A glutamate sits on a helix of our target, with other acidic residues nearby and an arginine right next door. The protein is a pyridoxamine 5'-phosphate oxidase N-terminal domain-containing protein from a Candidatus Bathyarchaeota archaeon, and the binder is a 113-residue nanobody. Nothing here is measured: every structure and binding effect is a computational prediction.

Target sequence: MVSLREVINKFGTLSHVVLATVEGTKPRLRPMTLVRHGASFFFATGSEANKVKQLESNPQVEIILQWKEEPNNGYIRLDGKAVRETNKETVADLYERFEYLSKLWKGPDDPTLVVYRVEARNYDYMKPGEWASIKIG

Starting nanobody: DVQLQASGGGSVQAGGSLRLSCVASQNISSFRVLGWYRQVPGSQRERVALIYKDEKEYAGSVEGRFTISRDNAKNSIYLQMNNLKPEDSAVYYCRARRSNVYWGQGTQVTVSS

Computed backbone of the complex, before any changes:
Amino acid sequence: MVSLREVINKFGTLSHVVLATVEGTKPRLRPMTLVRHGASFFFATGSEANKVKQLESNPQVEIILQWKEEPNNGYIRLDGKAVRETNKETVADLYERFEYLSKLWKGPDDPTLVVYRVEARNYDYMKPGEWASIKIG
Amino acid sequence: DVQLQASGGGSVQAGGSLRLSCVASQNISSFRVLGWYRQVPGSQRERVALIYKDEKEYAGSVEGRFTISRDNAKNSIYLQMNNLKPEDSAVYYCRARRSNVYWGQGTQVTVSS
């Protein structure tokens, strides 16, 4: 039995994931820091990053979190959309809460800081030791 | 306008404890983020601990040793500092944010070996 709460808790407050985006018909991948703030997940990137252009064309994303565990690694895939977060108070909250942002951007209103809110559609959970994932969502 | 009054600093031997207090002139439940920062002369202020709703975040260097808390009835924010080290010596500032940012005047913490 795996609950949505259990799946979300695997991500914790900050996690290192792989983000998939679409460029035309091509999948594109890169590592990302994913943070949880309130009920939502977020990630930040530079305004000139290729992923920004990709998300403007197609907001569809998939995110995978993987961790090492016997007898085999567990993972969760999050399927959904990434929507630009424009609420200034939310961006300021994220900037203040997550210190890595201040190493990369001068302030929450830095024009090169782009924050995305992840609107999850569903999760696929591959529990360690299992042969098939469980869809949650 | 909001005033924050920090207190509780002082001198202590390594391994000792101090409790910092910060009293706000307004209801602290109205703020989105409450926190403590510290500054060593010649450096920028660095985050030590903060509260967002029921969630607390700590700098790695103080995690497990410091505890941030608040008492809404007393409009106060606290920092309990245990197992103090000489590198914790700094001026400690409380901070509160909603639409605007407010800082306390600072309180000196000096930890001697």
């Amino acid at each position: 039995m795996v609950s949505l709460r259990e799946v979300i808790n695997k991500f914790g407050t900050l996690s290192h994931v792989v983000l998939a985006t679409v460029e035309g018909t091509k999948p594109r991948l890169r590592p990302m820091t994913l943070v949880r703030h309130g009920a939502s997940f977020f990630f930040a990137t530079g305004s000139e990053a290729n992923k920004v252009k990709q998300l403007e064309s197609n907001p569809q994303v998939e995110i995978i979190l993987q961790w090492k565990e016997e007898p085999n690694n567990g993972y969760i895939r999050l399927d959904g959309k990434a929507v630009r977060e424009t609420n200034k108070e939310t961006v300021a909250d994220l900037y203040e809460r997550f210190e890595y942002l201040s190493k990369l951007w001068k302030g929450p209103d830095d024009p090169t800081l782009v924050v995305y809110r992840v609107e999850a559609r569903n999760y696929d959970y591959m529990k360690p030791g299992e042969w098939a994932s469980i869809k949650i969502g | 306008d909001v005033q924050l009054q920090a207190s509780g600093g002082g001198s202590v031997q390594a391994g000792g404890s101090l409790r910092l207090s910060c009293v706000a002139s307004q209801n602290i439940s109205s703020f989105r983020v409450l926190g403590w920062y510290r500054q060593v002369p010649g450096s920028q202020r660095e985050r030590v601990a903060l509260i967002y709703k029921d969630e607390k975040e700590y700098a790695g260097s103080v995690e497990g040793r410091f505890t941030i808390s608040r008492d809404n009835a007393k409009n106060s924010i606290y920092l309990q500092m245990n197992n103090l080290k000489p590198e914790d010596s700094a001026v400690y500032y409380c901070r509160a944010r909603r639409s605007n940012v407010y800082w306390g005047q600072g309180t000196q913490v000096t930890v001697s070996s």

That glutamate is Glu96, and its helical neighbours include Glu89, Ala92, Asp93 and Arg97, with His37 on a nearby strand. The nanobody has its own Arg97, so watch which chain is meant. Numbering runs sequentially along each chain, without an antibody scheme. Each variant is made from, and compared with, the best design so far, called the parent.

## Arginine 95 to tyrosine

The binder's Arg95, in CDR3, forms a salt bridge with target Glu96. Is arginine 95 to tyrosine tolerated without loss of predicted affinity?

Result: No, predicted affinity drops sharply. The variant has no reliable docked position, plausibly because a bulky, neutral ring cannot replace the charge pair.

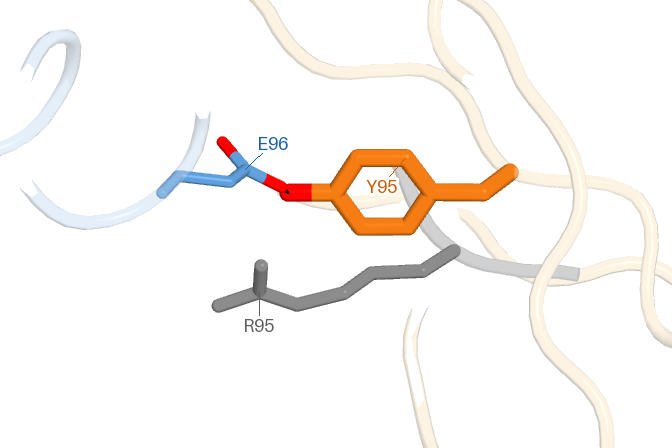
Arginine 95 to tyrosine beside target Glu96, with the old side chain gray, the new one orange and the target blue. Each close-up shows one of several predicted models, with close polar atoms joined by dashes; some don't hold up in repeat predictions, and the text doesn't count them.

## Leucine 50 to proline

In CDR2, Leu50 rests against target Glu96 and Arg97. Would leucine 50 to proline make the modelled binding any different?

Result: No, it is essentially the same, and the parent stays. Proline makes no lasting contact, and binder Tyr52 leaves target His37. New contacts may compensate, including binder Lys53 against His37 and a hydrogen bond from binder Arg47 to the Glu96 backbone.

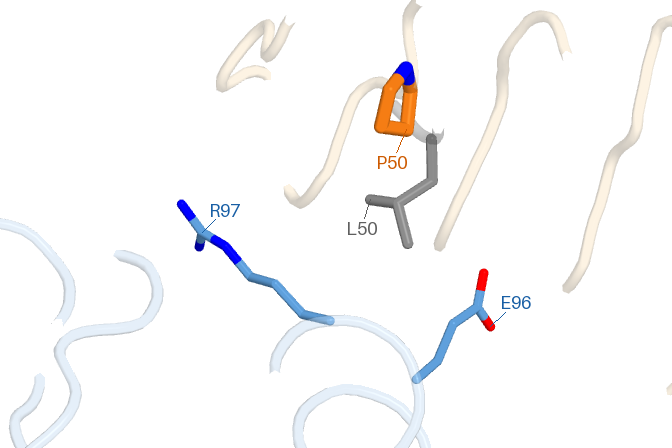
Leucine 50 to proline, with target Glu96 and Arg97.

## Tyrosine 52 to leucine

Tyr52, in CDR2, hydrogen-bonds to target His37 and lies against both it and target Arg97. Should tyrosine 52 to leucine count as a predicted gain of binding?

Result: No, it is predicted to lose binding. Leucine touches target His37 and Asp93 but cannot make the hydrogen bond. Both it and binder Leu50 lose contact with target Arg97, which may explain the cost.

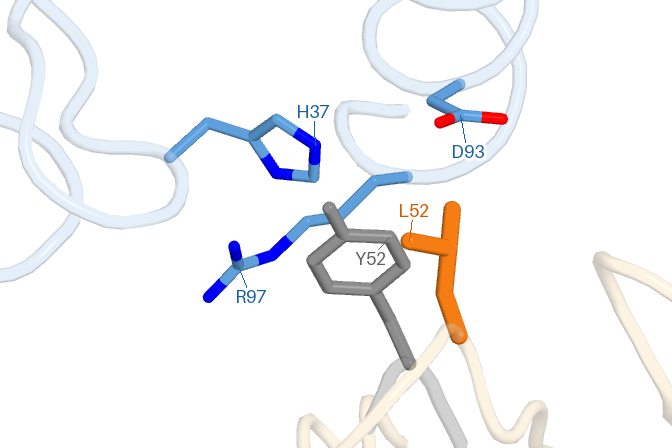
Tyrosine 52 to leucine, with target His37, Asp93 and Arg97.

## Tyrosines at 33, 95 and 97

Binder Val33, in CDR1, touches target Glu96, and Arg95 pairs with it. Binder Arg97, in CDR3, forms salt bridges with target Asp93 and Glu96 and leans on Ala92. How does predicted binding shift with valine 33 to tyrosine, arginine 95 to tyrosine and arginine 97 to tyrosine?

Result: It shifts far downward, and no dependable complex emerges. Lost charge and crowding are both plausible causes.

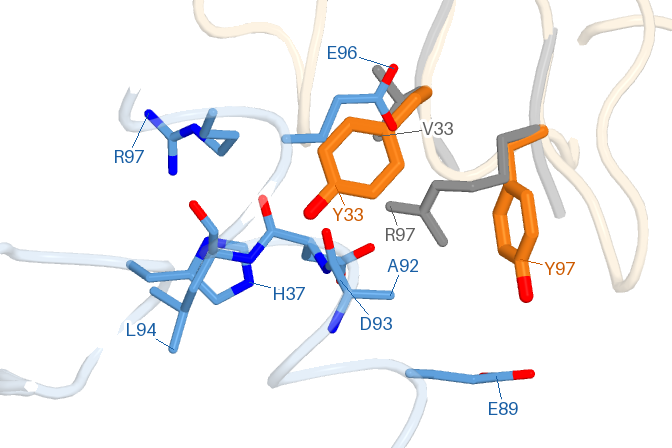
Arginine 97 to tyrosine and valine 33 to tyrosine, laid onto the parent's pose near target Ala92, Asp93 and Glu96.

## Positions 50, 52 and 95

Binder Leu50 and Tyr52 together cover target His37, Glu96 and Arg97, while Arg95 pairs with Glu96. How do leucine 50 to glutamine, tyrosine 52 to aspartate and arginine 95 to histidine rate?

Result: Very harmful to predicted binding, most likely. The model cannot place this variant with confidence. Removing a positive charge while adding a negative one probably suits this acidic site poorly.

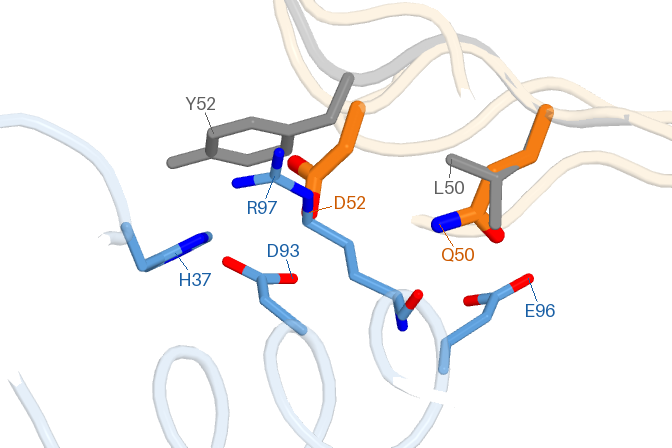
Tyrosine 52 to aspartate and leucine 50 to glutamine, laid onto the parent's pose near target His37, Asp93, Glu96 and Arg97.

## Valine 33 to isoleucine

The binder's Val33 sits against target Glu96. Is valine 33 to isoleucine tolerated without loss of predicted affinity?

Result: Yes, and predicted affinity even improves greatly, making this the new parent. Isoleucine keeps Glu96 and also reaches target Asp93. Binder Glu55 now touches target Thr13, although Tyr52 loses its hydrogen bond to target His37. The extra carbon probably fills space against the helix while sparing the surrounding salt bridges.

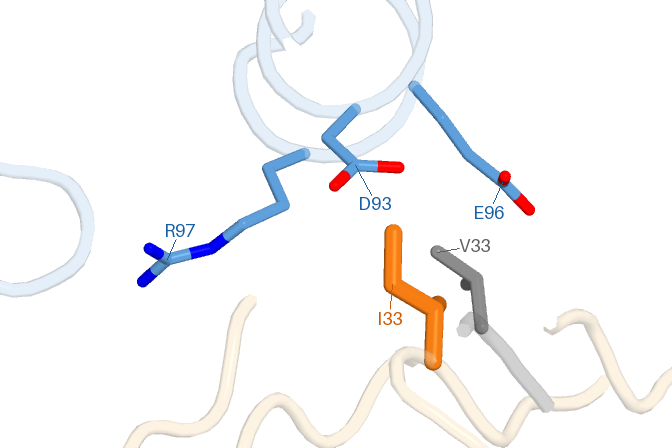
Valine 33 to isoleucine, with target Asp93, Glu96 and Arg97.

## Arginine 32 to tyrosine

Arg32, in CDR1, forms salt bridges with target Glu89 and Asp93. Would arginine 32 to tyrosine change the modelled binding?

Result: Yes, the variant is predicted to bind more weakly. Tyrosine only grazes the two acids. A new hydrogen bond from binder Tyr52 to the backbone of target Gly38 apparently cannot make up for the lost charge pairs.

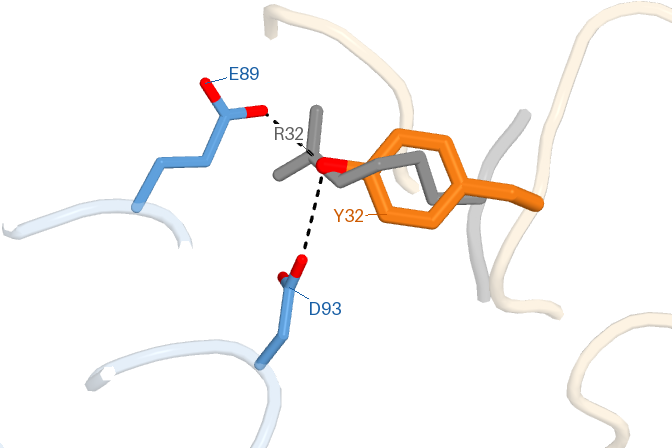
Arginine 32 to tyrosine, with target Glu89 and Asp93.

## Arginine 95 to methionine

Binder Arg95 still pairs with target Glu96 in this parent. Is arginine 95 to methionine a predicted gain-of-binding mutation?

Result: No, it loses binding in the model. Methionine lies against Glu96, but the salt bridge is gone. A long, flexible side chain seems to fit here without supplying the attraction that a charge does.

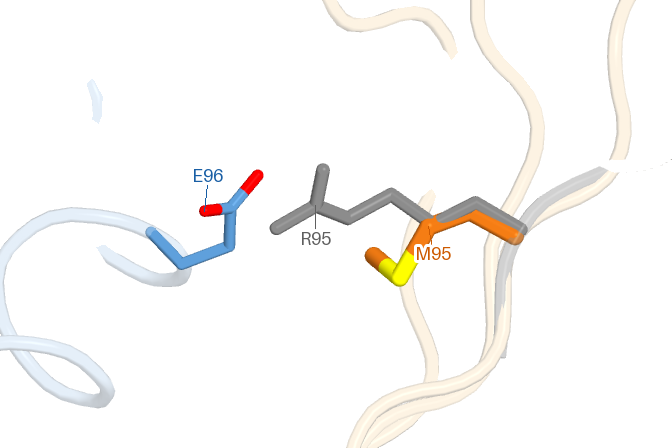
Arginine 95 to methionine, with target Glu96.

## Positions 52, 57 and 95

In CDR2, Tyr52 touches target His37 and Arg97, and Glu57 forms a salt bridge with that arginine. Binder Arg95 pairs with target Glu96. Which way, if any, does predicted binding move with tyrosine 52 to leucine, glutamate 57 to aspartate and arginine 95 to threonine?

Result: It moves steeply downward, with no trustworthy pose. Leucine 52 and the loss of Arg95 have each been costly alone, so both are suspects. The aspartate's share is unknown.

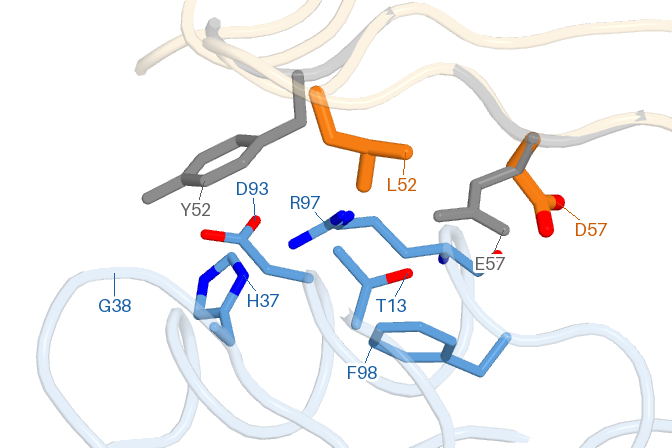
Tyrosine 52 to leucine and glutamate 57 to aspartate, laid onto the parent's pose near target His37, Arg97 and Phe98.

## Glutamate 57 to asparagine

The binder's Glu57 offers its negative charge to target Arg97. How does glutamate 57 to asparagine rate?

Result: Most likely very harmful to predicted binding. In this setting, asparagine finds no stable contact, and binder Glu55 loses a salt bridge to target Arg36. New hydrogen bonds elsewhere, to target Thr13 and Gly38, apparently fail to cover those losses.

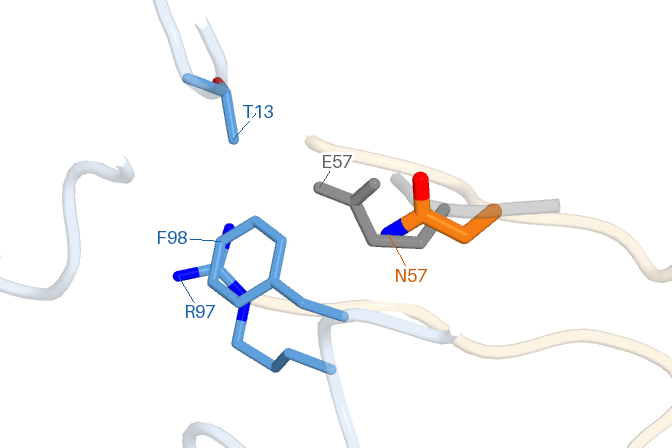
Glutamate 57 to asparagine, with target Thr13, Arg97 and Phe98.

## Positions 53, 97 and 99

Binder Lys53 only brushes target Gly38, as Ser99 does target Glu89. Binder Arg97 lies along target Ala92 and Asp93 and pairs with Asp93 and Glu96. Are lysine 53 to arginine, arginine 97 to proline and serine 99 to aspartate tolerated together?

Result: No, much of the predicted affinity is lost, and the docking is uncertain. Proline removes a charge and may bend CDR3, while aspartate may repel Glu89, but this variant cannot separate the effects.

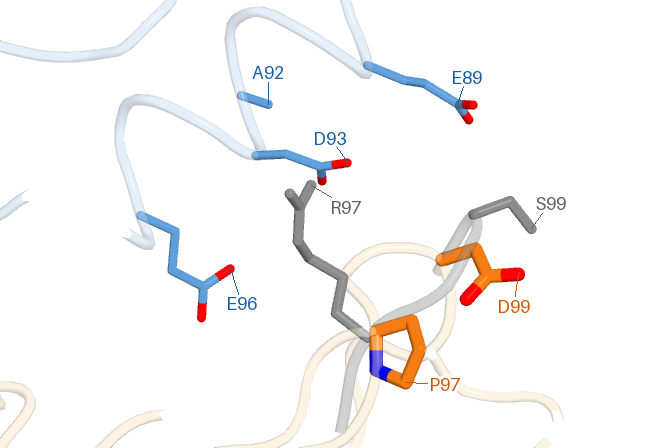
Arginine 97 to proline and serine 99 to aspartate, laid onto the parent's pose near target Glu89, Ala92, Asp93 and Glu96.

## Positions 32, 95 and 97

Between them, these binder arginines pair with target Glu89, Asp93 and Glu96. Would arginine 32 to phenylalanine, arginine 95 to leucine and arginine 97 to tyrosine alter the computed binding?

Result: Yes, it is predicted to be far weaker, with no convincing bound arrangement. Covering carboxylates with greasy side chains probably strips away their water without offering a countercharge.

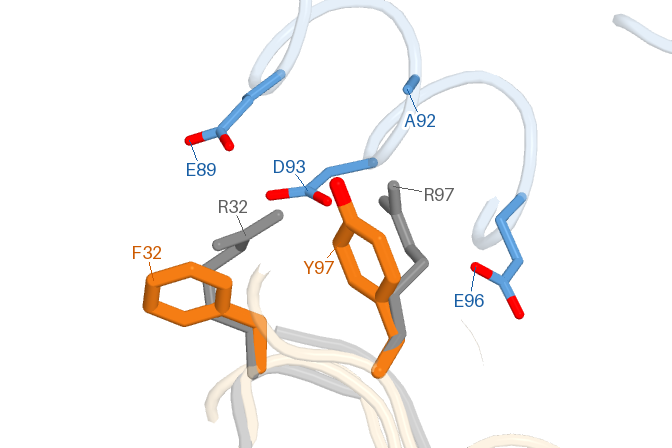
Arginine 97 to tyrosine and arginine 32 to phenylalanine, laid onto the parent's pose near target Glu89, Ala92, Asp93 and Glu96.

## Positions 52, 95 and 97

Binder Tyr52 contacts target His37 and Arg97, while the CDR3 arginines engage target Asp93 and Glu96. How does predicted binding shift with tyrosine 52 to histidine, arginine 95 to leucine and arginine 97 to leucine?

Result: It shifts sharply downward. There is no reliable pose to inspect, but leaving Glu96 without its positive partners is a likely cause.

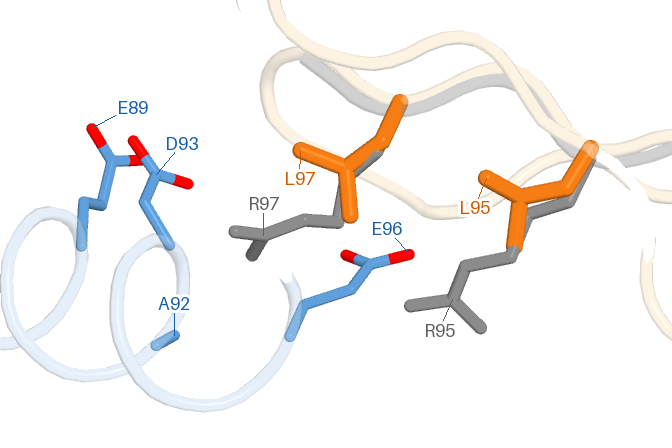
Arginine 97 to leucine and arginine 95 to leucine, laid onto the parent's pose near target Glu89, Ala92, Asp93 and Glu96.

## Arginine 97 to alanine

The binder's Arg97 rests on target Ala92 and bridges Asp93 and Glu96. How does arginine 97 to alanine rate on its own?

Result: Strongly harmful to modelled binding, most likely. Alanine touches Glu96 but makes no salt bridges. Glu96 also loses its hydrogen bond from binder Tyr37 and its contact with binder Leu50, suggesting that this arginine helps seat its neighbours too.

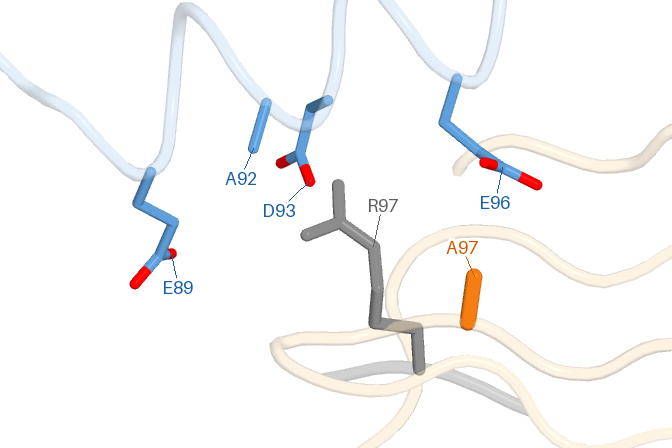
Arginine 97 to alanine, with target Glu89, Ala92, Asp93 and Glu96.

## Arginine 32 to tryptophan

Binder Arg32 pairs with target Glu89 and Asp93. Is arginine 32 to tryptophan tolerated without loss of predicted affinity?

Result: No, the predicted loss is large. Tryptophan lies against Glu89 but gives up the salt bridges. As with tyrosine, aromatic surface seems a poor substitute for positive charge here.

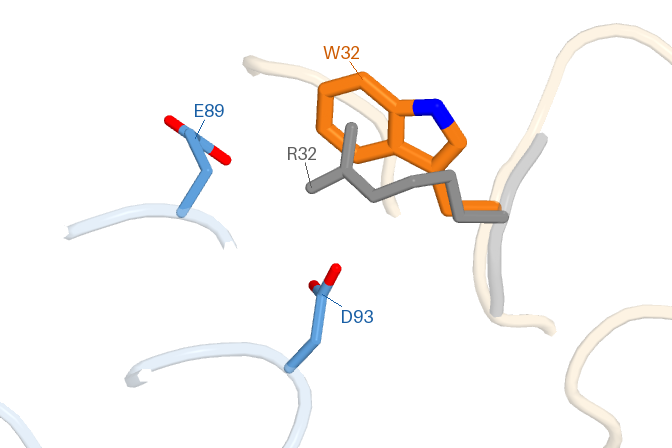
Arginine 32 to tryptophan, with target Glu89 and Asp93.

## Positions 29, 50 and 57

Ser29, in CDR1, has no regular contact with the target. Binder Leu50 touches target Glu96, and Glu57 pairs with target Arg97. Would serine 29 to leucine, leucine 50 to valine and glutamate 57 to asparagine change the modelled binding?

Result: Yes, the variant is predicted to bind more strongly, and all three mutations carry forward. Leu29 stays off the target, while Val50 touches both Glu96 and Arg97. Asn57 now lies against target Arg97 and hydrogen-bonds to its side chain and backbone. Binder Arg47 trades a salt bridge with target Glu99 for a hydrogen bond to the Glu96 backbone.

The same asparagine fares badly alone, so context matters. Perhaps the smaller valine lets it settle against the arginine, though no single mutation can take the credit.

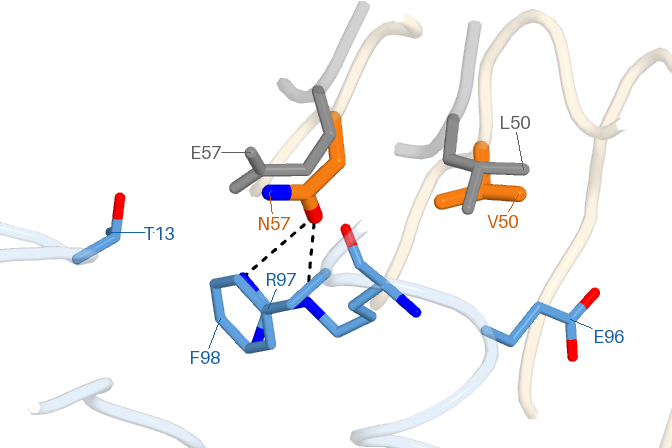
Glutamate 57 to asparagine and leucine 50 to valine, with target Thr13, Glu96, Arg97 and Phe98.

## Leucine 34 to threonine

Leu34, in CDR1, makes no sustained contact with the target. Should leucine 34 to threonine count as a predicted gain of binding?

Result: Yes, it gains predicted binding and becomes the parent. Threonine does not engage the target either, so the contacts leave this gain unexplained.

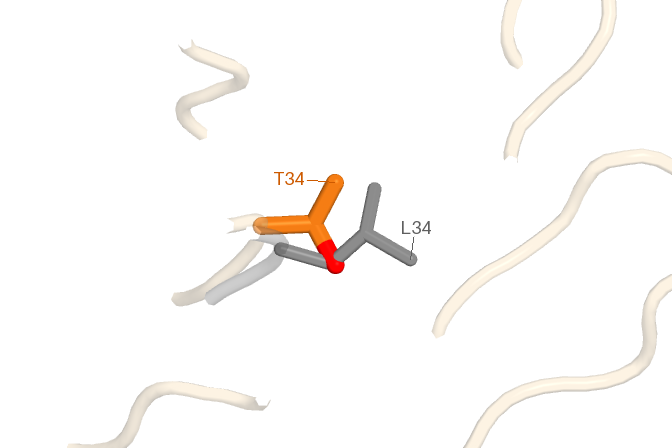
Leucine 34 to threonine, with no target residue close enough to draw.

## Valine 50 to isoleucine

The binder's Val50 nestles against target Glu96 and Arg97. How does predicted binding shift, if at all, with valine 50 to isoleucine?

Result: It shifts downward, so valine stays. Isoleucine keeps Arg97 but loses Glu96, and binder Ile33 comes away from target Asp93. Binder Tyr52 regains its hydrogen bond to target His37 but no longer lies against it. The added bulk may nudge neighbouring side chains out of place.

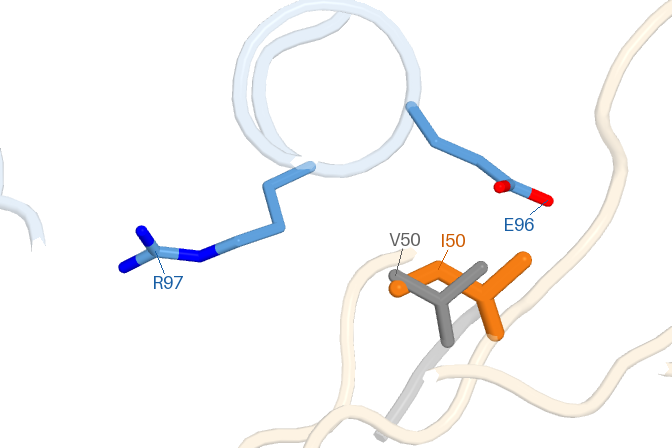
Valine 50 to isoleucine, with target Glu96 and Arg97.

## What this target wants

The best design carries serine 29 to leucine, valine 33 to isoleucine, leucine 34 to threonine, leucine 50 to valine and glutamate 57 to asparagine. It is predicted to bind far better than the start, with a confidently modelled interface.

Final nanobody: DVQLQASGGGSVQAGGSLRLSCVASQNILSFRITGWYRQVPGSQRERVAVIYKDEKNYAGSVEGRFTISRDNAKNSIYLQMNNLKPEDSAVYYCRARRSNVYWGQGTQVTVSS

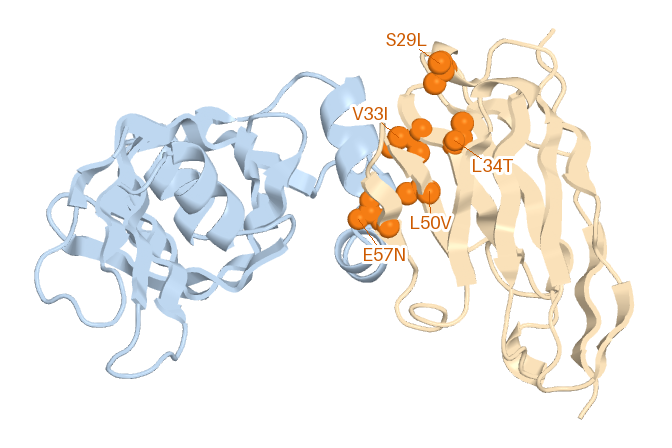
The final complex, with the target pale blue, the binder pale orange and the side chains that differ from the start as orange spheres.

Above all, the predictions favor positive charge along the target's acidic helix. Binder Arg32 pairs with Glu89 and Asp93, binder Arg95 with Glu96, and binder Arg97 with Glu89, Asp93 and Glu96. The framework adds hydrogen bonds, untested by mutation: Tyr37 to target Glu96, Arg47 to the helix backbone, and the Gly60 backbone to target Glu99.

Around those charges, they favor closely fitted side chains: isoleucine at 33, valine over isoleucine at 50, and tyrosine at 52 against target His37 and Arg97. That target arginine also takes polar partners in binder Glu55 and Asn57, though the asparagine succeeds only alongside the mutations at 29 and 50. Threonine at 34 is favored for reasons the contacts do not reveal.

The predictions argue against replacing binder arginine 32, 95 or 97 with a neutral residue, whether aromatic, aliphatic or small. Every variant that does so fares worse, and every gain comes from keeping those arginines and adjusting the residues around them.